Interviewer: The target is a DUF6883 domain-containing protein from Thermus, possibly just one domain of it: MALGFSPEAPEALEEALLRHTEEAEEVARRPGFLGQGLVLVLRGPLRGPRREVLLQSVWYLEEEGAAARLVTAYPWRGR

The starting binder is a nanobody, with residues numbered sequentially along each chain: QVQLQESGGGLVQAGGSLRLSCAASGGTISTYSMAWFRQAPGKAREFAAGIYSSSGSTDYEDSVKGRFTISRDNAKNTMYLQMNSLKPEDTAVYYCAAVRLVPRNRFRNPESYDYWGKGTQVTVSS

Designer: Every structure and binding effect we discuss is predicted by computation, not measured.

Interviewer: The starting design is our first reference. In its CDR3, Arg100 touches target Ala66 and hydrogen-bonds to that residue's backbone. Does R100E help, hurt or do neither?

Designer: It is predicted to hurt. Glu100 shifts those contacts to target Ala67, and binder Tyr115 gains a hydrogen bond to the target's Gly65 backbone. This target loop also carries Glu64, so a negative charge may be unwelcome. We keep Arg100.

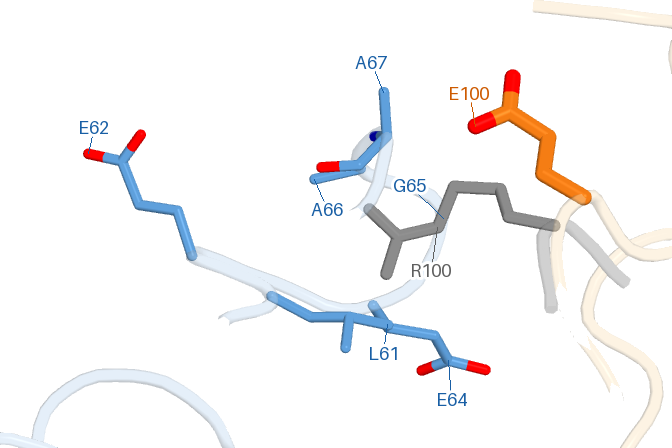
R100E beside the target's Leu61, Glu62 and Glu64 to Ala67, with the old side chain gray, the new one orange and target residues blue. The close-ups each come from a single predicted structure, whose polar contacts are dashed; only those that persist from model to model count as bonds in the text.

Interviewer: Binder Pro103, also in CDR3, rests against the target's strand residues Glu25, Glu26 and Leu42. How does P103R alter the interaction?

Designer: The predicted interaction is greatly diminished, and the variant has no reliable placement on the target. Arginine might seem suited to the glutamates, but proline's compact ring probably fits against Leu42 and holds the loop in shape. Pro103 stays.

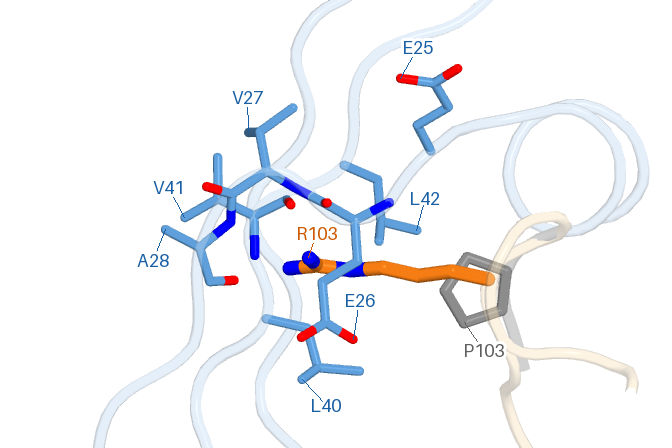
P103R overlaid on the reference pose, near target Glu25, Glu26 and Leu42.

Interviewer: Binder Leu101 contacts target Thr21, Trp59 and Leu61. Should I expect L101F to boost binding?

Designer: Yes, a boost is predicted. Phe101 keeps Thr21 and Trp59 and reaches Leu40, Leu42 and Ala68, though it leaves Leu61 in this model. Binder Arg100 and Asp114 also meet target Ala67 and Glu64, respectively. The larger aromatic ring likely fills this mostly hydrophobic patch between helix and strands more completely. L101F joins the reference.

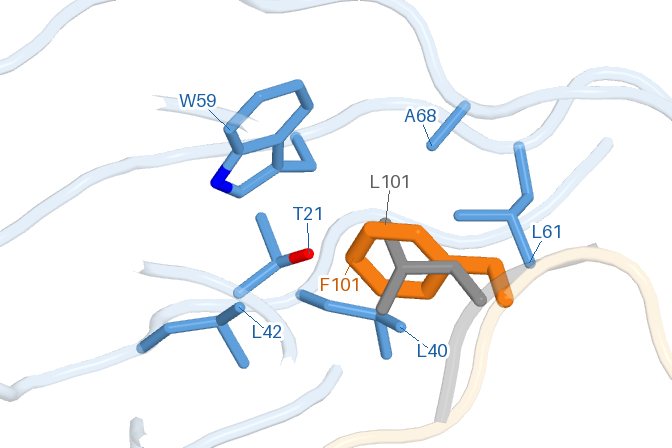
L101F among target Thr21, Leu40, Leu42, Trp59, Leu61 and Ala68.

Interviewer: With Phe101 in place, binder Arg100 lies against target Ala66 and Ala67. Characterise the binding outcome of R100E in this setting.

Designer: Severely impaired binding is predicted, and this time the complex has no trustworthy pose. Repulsion from the acidic target surface is again a plausible cause, though the contacts don't explain why the penalty is larger now. The reference stands.

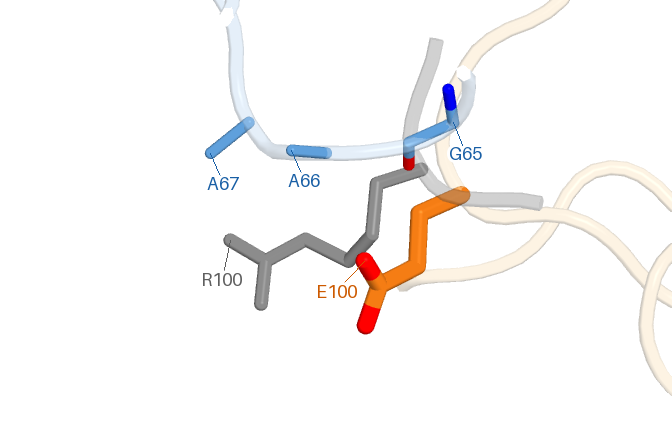
R100E in the Phe101 background, beside target Gly65, Ala66 and Ala67.

Interviewer: In CDR2, Ser54 makes a backbone hydrogen bond to Glu22 on the target's helix. If we make S54V, do we lose affinity?

Designer: No, we gain predicted affinity. Val54 preserves that bond and nestles against target Leu18 and Glu22. A small branched side chain seems to add nonpolar contact without disturbing the backbone. S54V is carried forward.

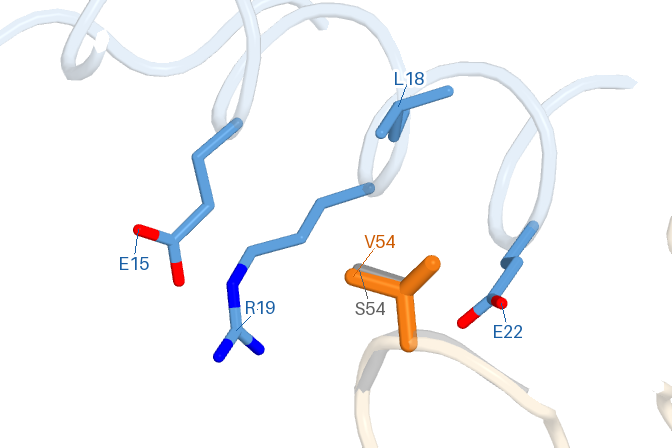
S54V near target Glu15, Leu18, Arg19 and Glu22.

Interviewer: Nearby, binder Tyr52 leans on the same Glu22. Estimate whether Y52R improves, impairs or maintains binding.

Designer: It likely maintains it, by the prediction. Arg52 still touches Glu22 and hydrogen-bonds to its backbone, but forms no salt bridge. Meanwhile, binder Arg104 loses its own bond to that backbone, and binder Asp114 parts from target Glu64. Gains and losses may cancel, so the reference keeps tyrosine.

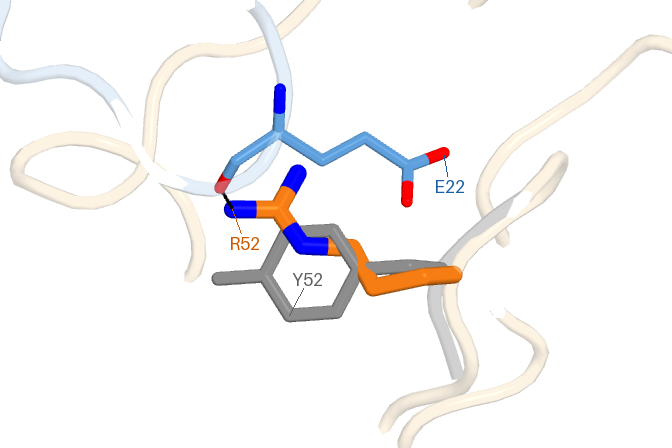
Y52R next to target Glu22.

Interviewer: Binder Ser53 also hydrogen-bonds to target Glu22 through its backbone. Rate S53W: helpful, harmful or neutral?

Designer: Harmful, in the model. Trp53 touches target Leu18, but the bond to Glu22 disappears. The bulky ring probably displaces the backbone, and the added hydrophobic contact does not appear to compensate. Ser53 remains.

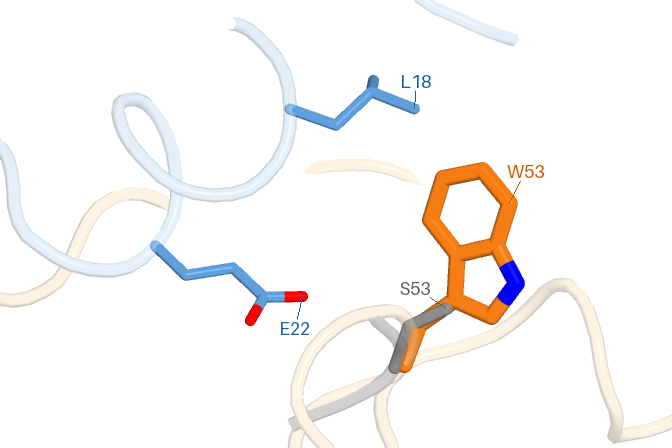
S53W with target Leu18 and Glu22.

Interviewer: In CDR1, Ser33 only grazes target Glu22. What does S33R do to the interaction?

Designer: It sharply weakens the predicted interaction. Yet Arg33 forms a salt bridge with Glu22 and a hydrogen bond to target Thr21, and binder Ser53 gains a hydrogen bond to Glu22. Those contacts don't explain the decline, and they show that an attractive charge pair can appear in a poorer design. We discard the change.

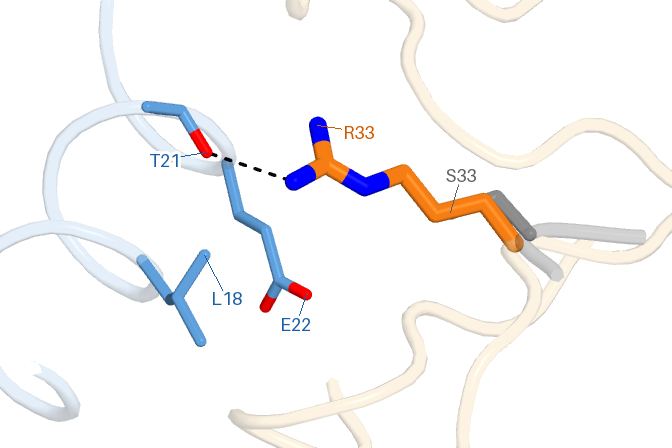
S33R near target Leu18, Thr21 and Glu22.

Interviewer: Binder Arg100 now touches target Ala66 and Ala67 and bonds to the Gly65 backbone. Binder Asn105 contacts target Glu25 and bonds to the Glu26 backbone. Should I expect a boost from R100S/N105S?

Designer: No, expect a steep decline in modelled binding. Ser100 has no persistent target contact, while Ser105 touches and hydrogen-bonds to Glu26. Binder Phe101 loses target Leu40 and Leu42. In CDR2, Ser53 swaps its backbone bond to Glu22 for another hydrogen bond, and Val54 reaches target Glu15. The binder may have shifted off the hydrophobic patch, but neither change can be blamed alone, and neither is kept.

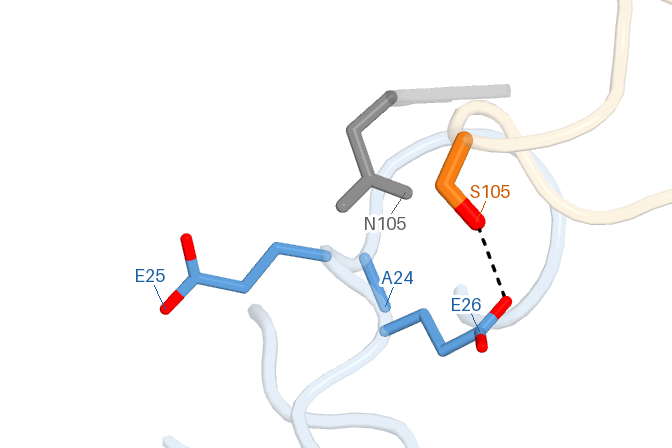
The N105S change beside target Ala24, Glu25 and Glu26.

Interviewer: Next to Asn105 and its contacts with target Glu25 and Glu26, binder Arg106 forms a salt bridge with Glu26 while lying close to the target's like-charged Arg29. How would you characterise N105K/R106K?

Designer: Predicted binding is heavily impaired, with no dependable pose. Lysine keeps the charge at 106 and adds one at 105, but cannot reproduce the hydrogen-bonding geometry of arginine or asparagine. That may matter along this strand, although the two effects can't be separated. The reference is unchanged.

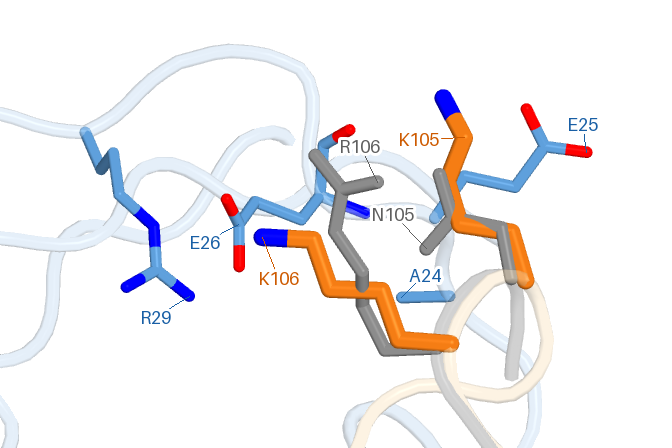
N105K/R106K overlaid on the reference pose, near target Ala24, Glu25, Glu26 and Arg29.

Interviewer: Binder Ser33 still just brushes target Glu22. Binder Asp114, in CDR3, touches target Glu64 and Gly65 and bonds to the Gly65 backbone, with its negative charge near Glu64's. Does S33Q/D114S cost us affinity?

Designer: No, the computed affinity rises. Gln33 lies against Glu22 and hydrogen-bonds to it, while Ser114 hardly reaches the target. Binder Tyr115 leaves Gly65, but Val99 now touches it, and both Arg100 and Phe101 make backbone-to-backbone bonds with it. A neutral partner for Glu22 could help, as could relief of repulsion at Glu64, letting CDR3 settle against the loop. The credit belongs to the pair, and both enter the reference.

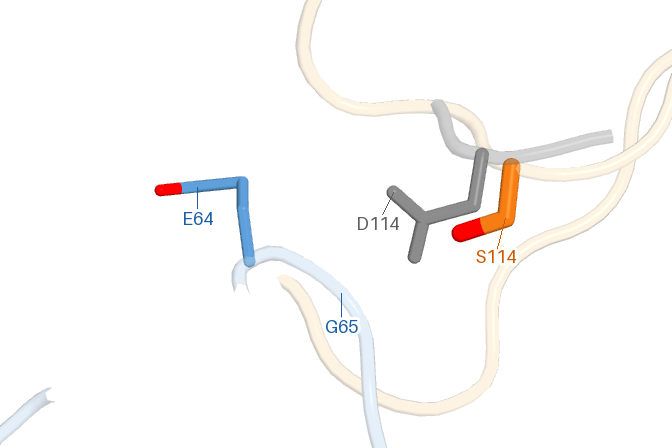
The D114S change beside target Glu64 and Gly65.

Interviewer: Back to binder Tyr52, which sits against target Glu22. Would Y52D improve, impair or maintain binding?

Designer: It likely impairs it greatly, and the prediction yields no credible pose. Tyrosine and arginine can both lie along Glu22, whereas aspartate is short and brings a like charge, which probably repels it. Tyr52 stays.

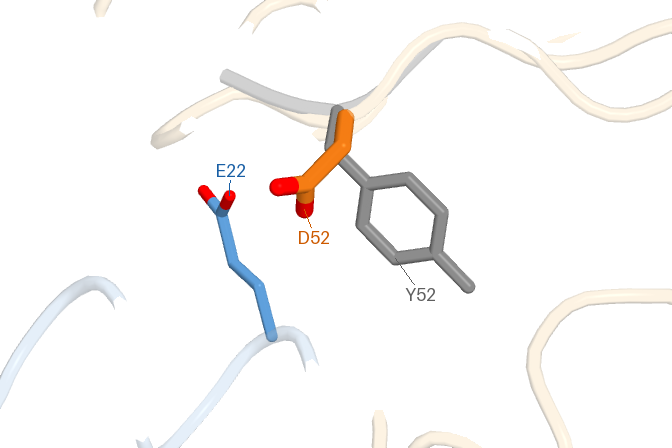
Y52D overlaid on the reference pose, next to target Glu22.

Interviewer: Binder Val54 now contacts target Leu18, Arg19 and Glu22, with its backbone bond to Glu22 intact. Binder Asn105 touches target Glu25 and Glu26 and bonds to the latter's backbone. Does V54L/N105G help, hurt or make no difference?

Designer: It is predicted to hurt badly, leaving the binder's position uncertain. Leucine may be too long for the space by the helix, and glycine removes a side chain while making CDR3 more flexible. Either or both could be responsible, and we take neither.

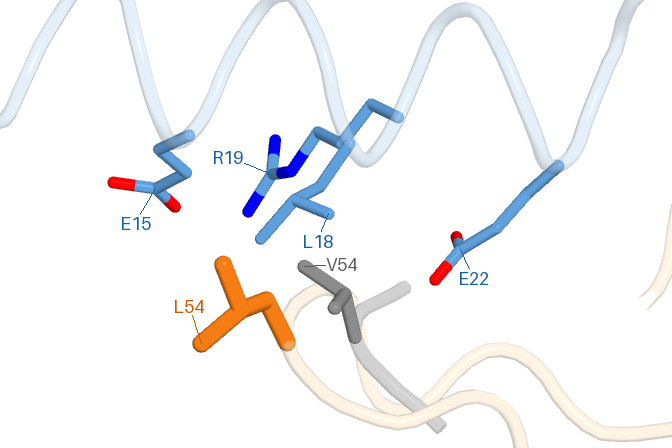
The V54L change near target Glu15, Leu18, Arg19 and Glu22.

Interviewer: Binder Ser55 hydrogen-bonds to target Glu22 through both its backbone and its side chain. How does S55H affect the interaction?

Designer: The modelled interaction is diminished. His55 retains the backbone bond and touches target Arg19, Glu22 and Glu23, but the side-chain bond is gone. Binder Phe101 also loses target Trp59, and binder Arg104 loses its bond to the Glu22 backbone. Serine's small hydroxyl seems better matched to this glutamate, so we retain it.

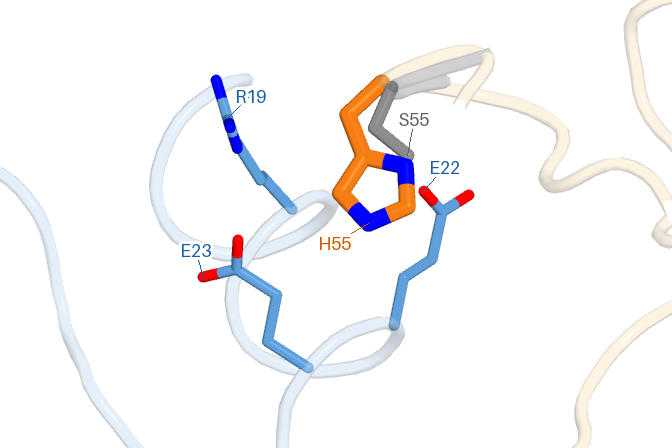
S55H with target Arg19, Glu22 and Glu23.

Interviewer: Starting again from Ser55 and its hydrogen bonds to target Glu22, should I expect S55V to boost binding?

Designer: No, a decline is predicted. Val55 contacts target Arg19 and Glu22 and keeps the backbone bond, but has no hydroxyl to offer. Binder Ser53 loses its backbone bond to Glu22, and Phe101 again loses Trp59. Both replacements suggest that serine's side-chain bond helps seat the binder. Ser55 stays.

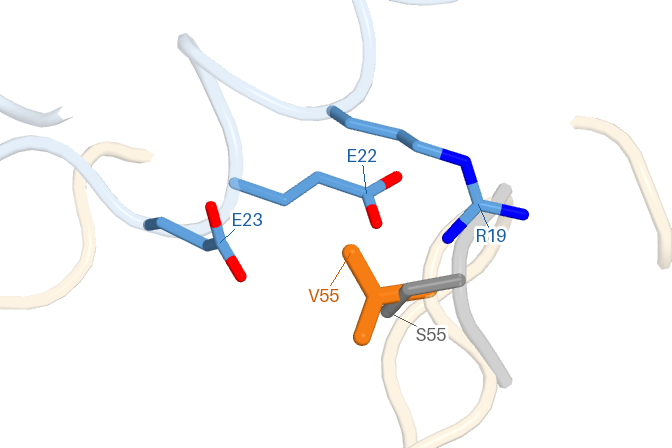
S55V with target Arg19, Glu22 and Glu23.

Interviewer: Binder Arg100 currently shares a backbone-to-backbone bond with target Gly65 and touches Ala66 and Ala67. Characterise the outcome of R100S by itself.

Designer: Predicted binding is essentially unchanged. Ser100 gives up Ala67 but keeps Ala66 and the Gly65 bond, which needs no particular side chain. So the trouble with glutamate probably came from adding a negative charge more than from losing arginine. This also casts suspicion on N105S in the earlier pair, though the reference was different then. We keep Arg100.

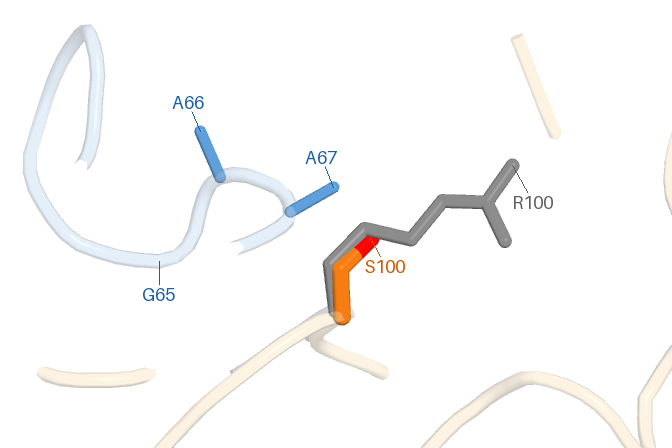
R100S beside target Gly65, Ala66 and Ala67.

Interviewer: Which design comes out best overall?

Designer: The one carrying S33Q/S54V/L101F/D114S. It is predicted to bind far better than the start, with a confidently modelled interface: QVQLQESGGGLVQAGGSLRLSCAASGGTISTYQMAWFRQAPGKAREFAAGIYSVSGSTDYEDSVKGRFTISRDNAKNTMYLQMNSLKPEDTAVYYCAAVRFVPRNRFRNPESYSYWGKGTQVTVSS

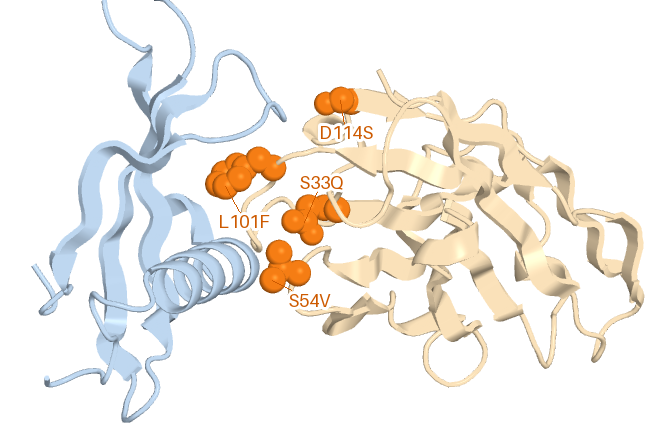
The whole final complex, with the target pale blue, the binder pale orange and side chains that differ from the start shown as orange spheres.

Interviewer: What does this target want from a binder?

Designer: The predictions favor an aromatic ring at binder position 101, filling the patch formed by target Thr21, Leu40, Leu42, Trp59, Leu61 and Ala68, with compact Pro103 alongside. On the helix, they favor surrounding target Glu22 with hydrogen bonds from the CDR2 backbone and the Ser55 hydroxyl. Position 53 does better small, valine suits 54 beside target Leu18, and 52 accepts tyrosine or arginine.

Along the target's Ala24 to Glu26, the favored design keeps Arg104's backbone pairing, Asn105's hydrogen bond and Arg106's salt bridge, although none of those residues was changed alone. At the target's Gly65 loop, backbone bonds from positions 100 and 101 appear to matter more than the arginine side chain. Neutral, polar Gln33 and Ser114 are favored as a pair.

The predictions argue against acidic residues at 52 or 100, tryptophan at 53, and giving up the hydroxyl at 55. They also warn against adding arginine simply because the target is acidic, since at 33 and 103 it greatly weakens computed binding.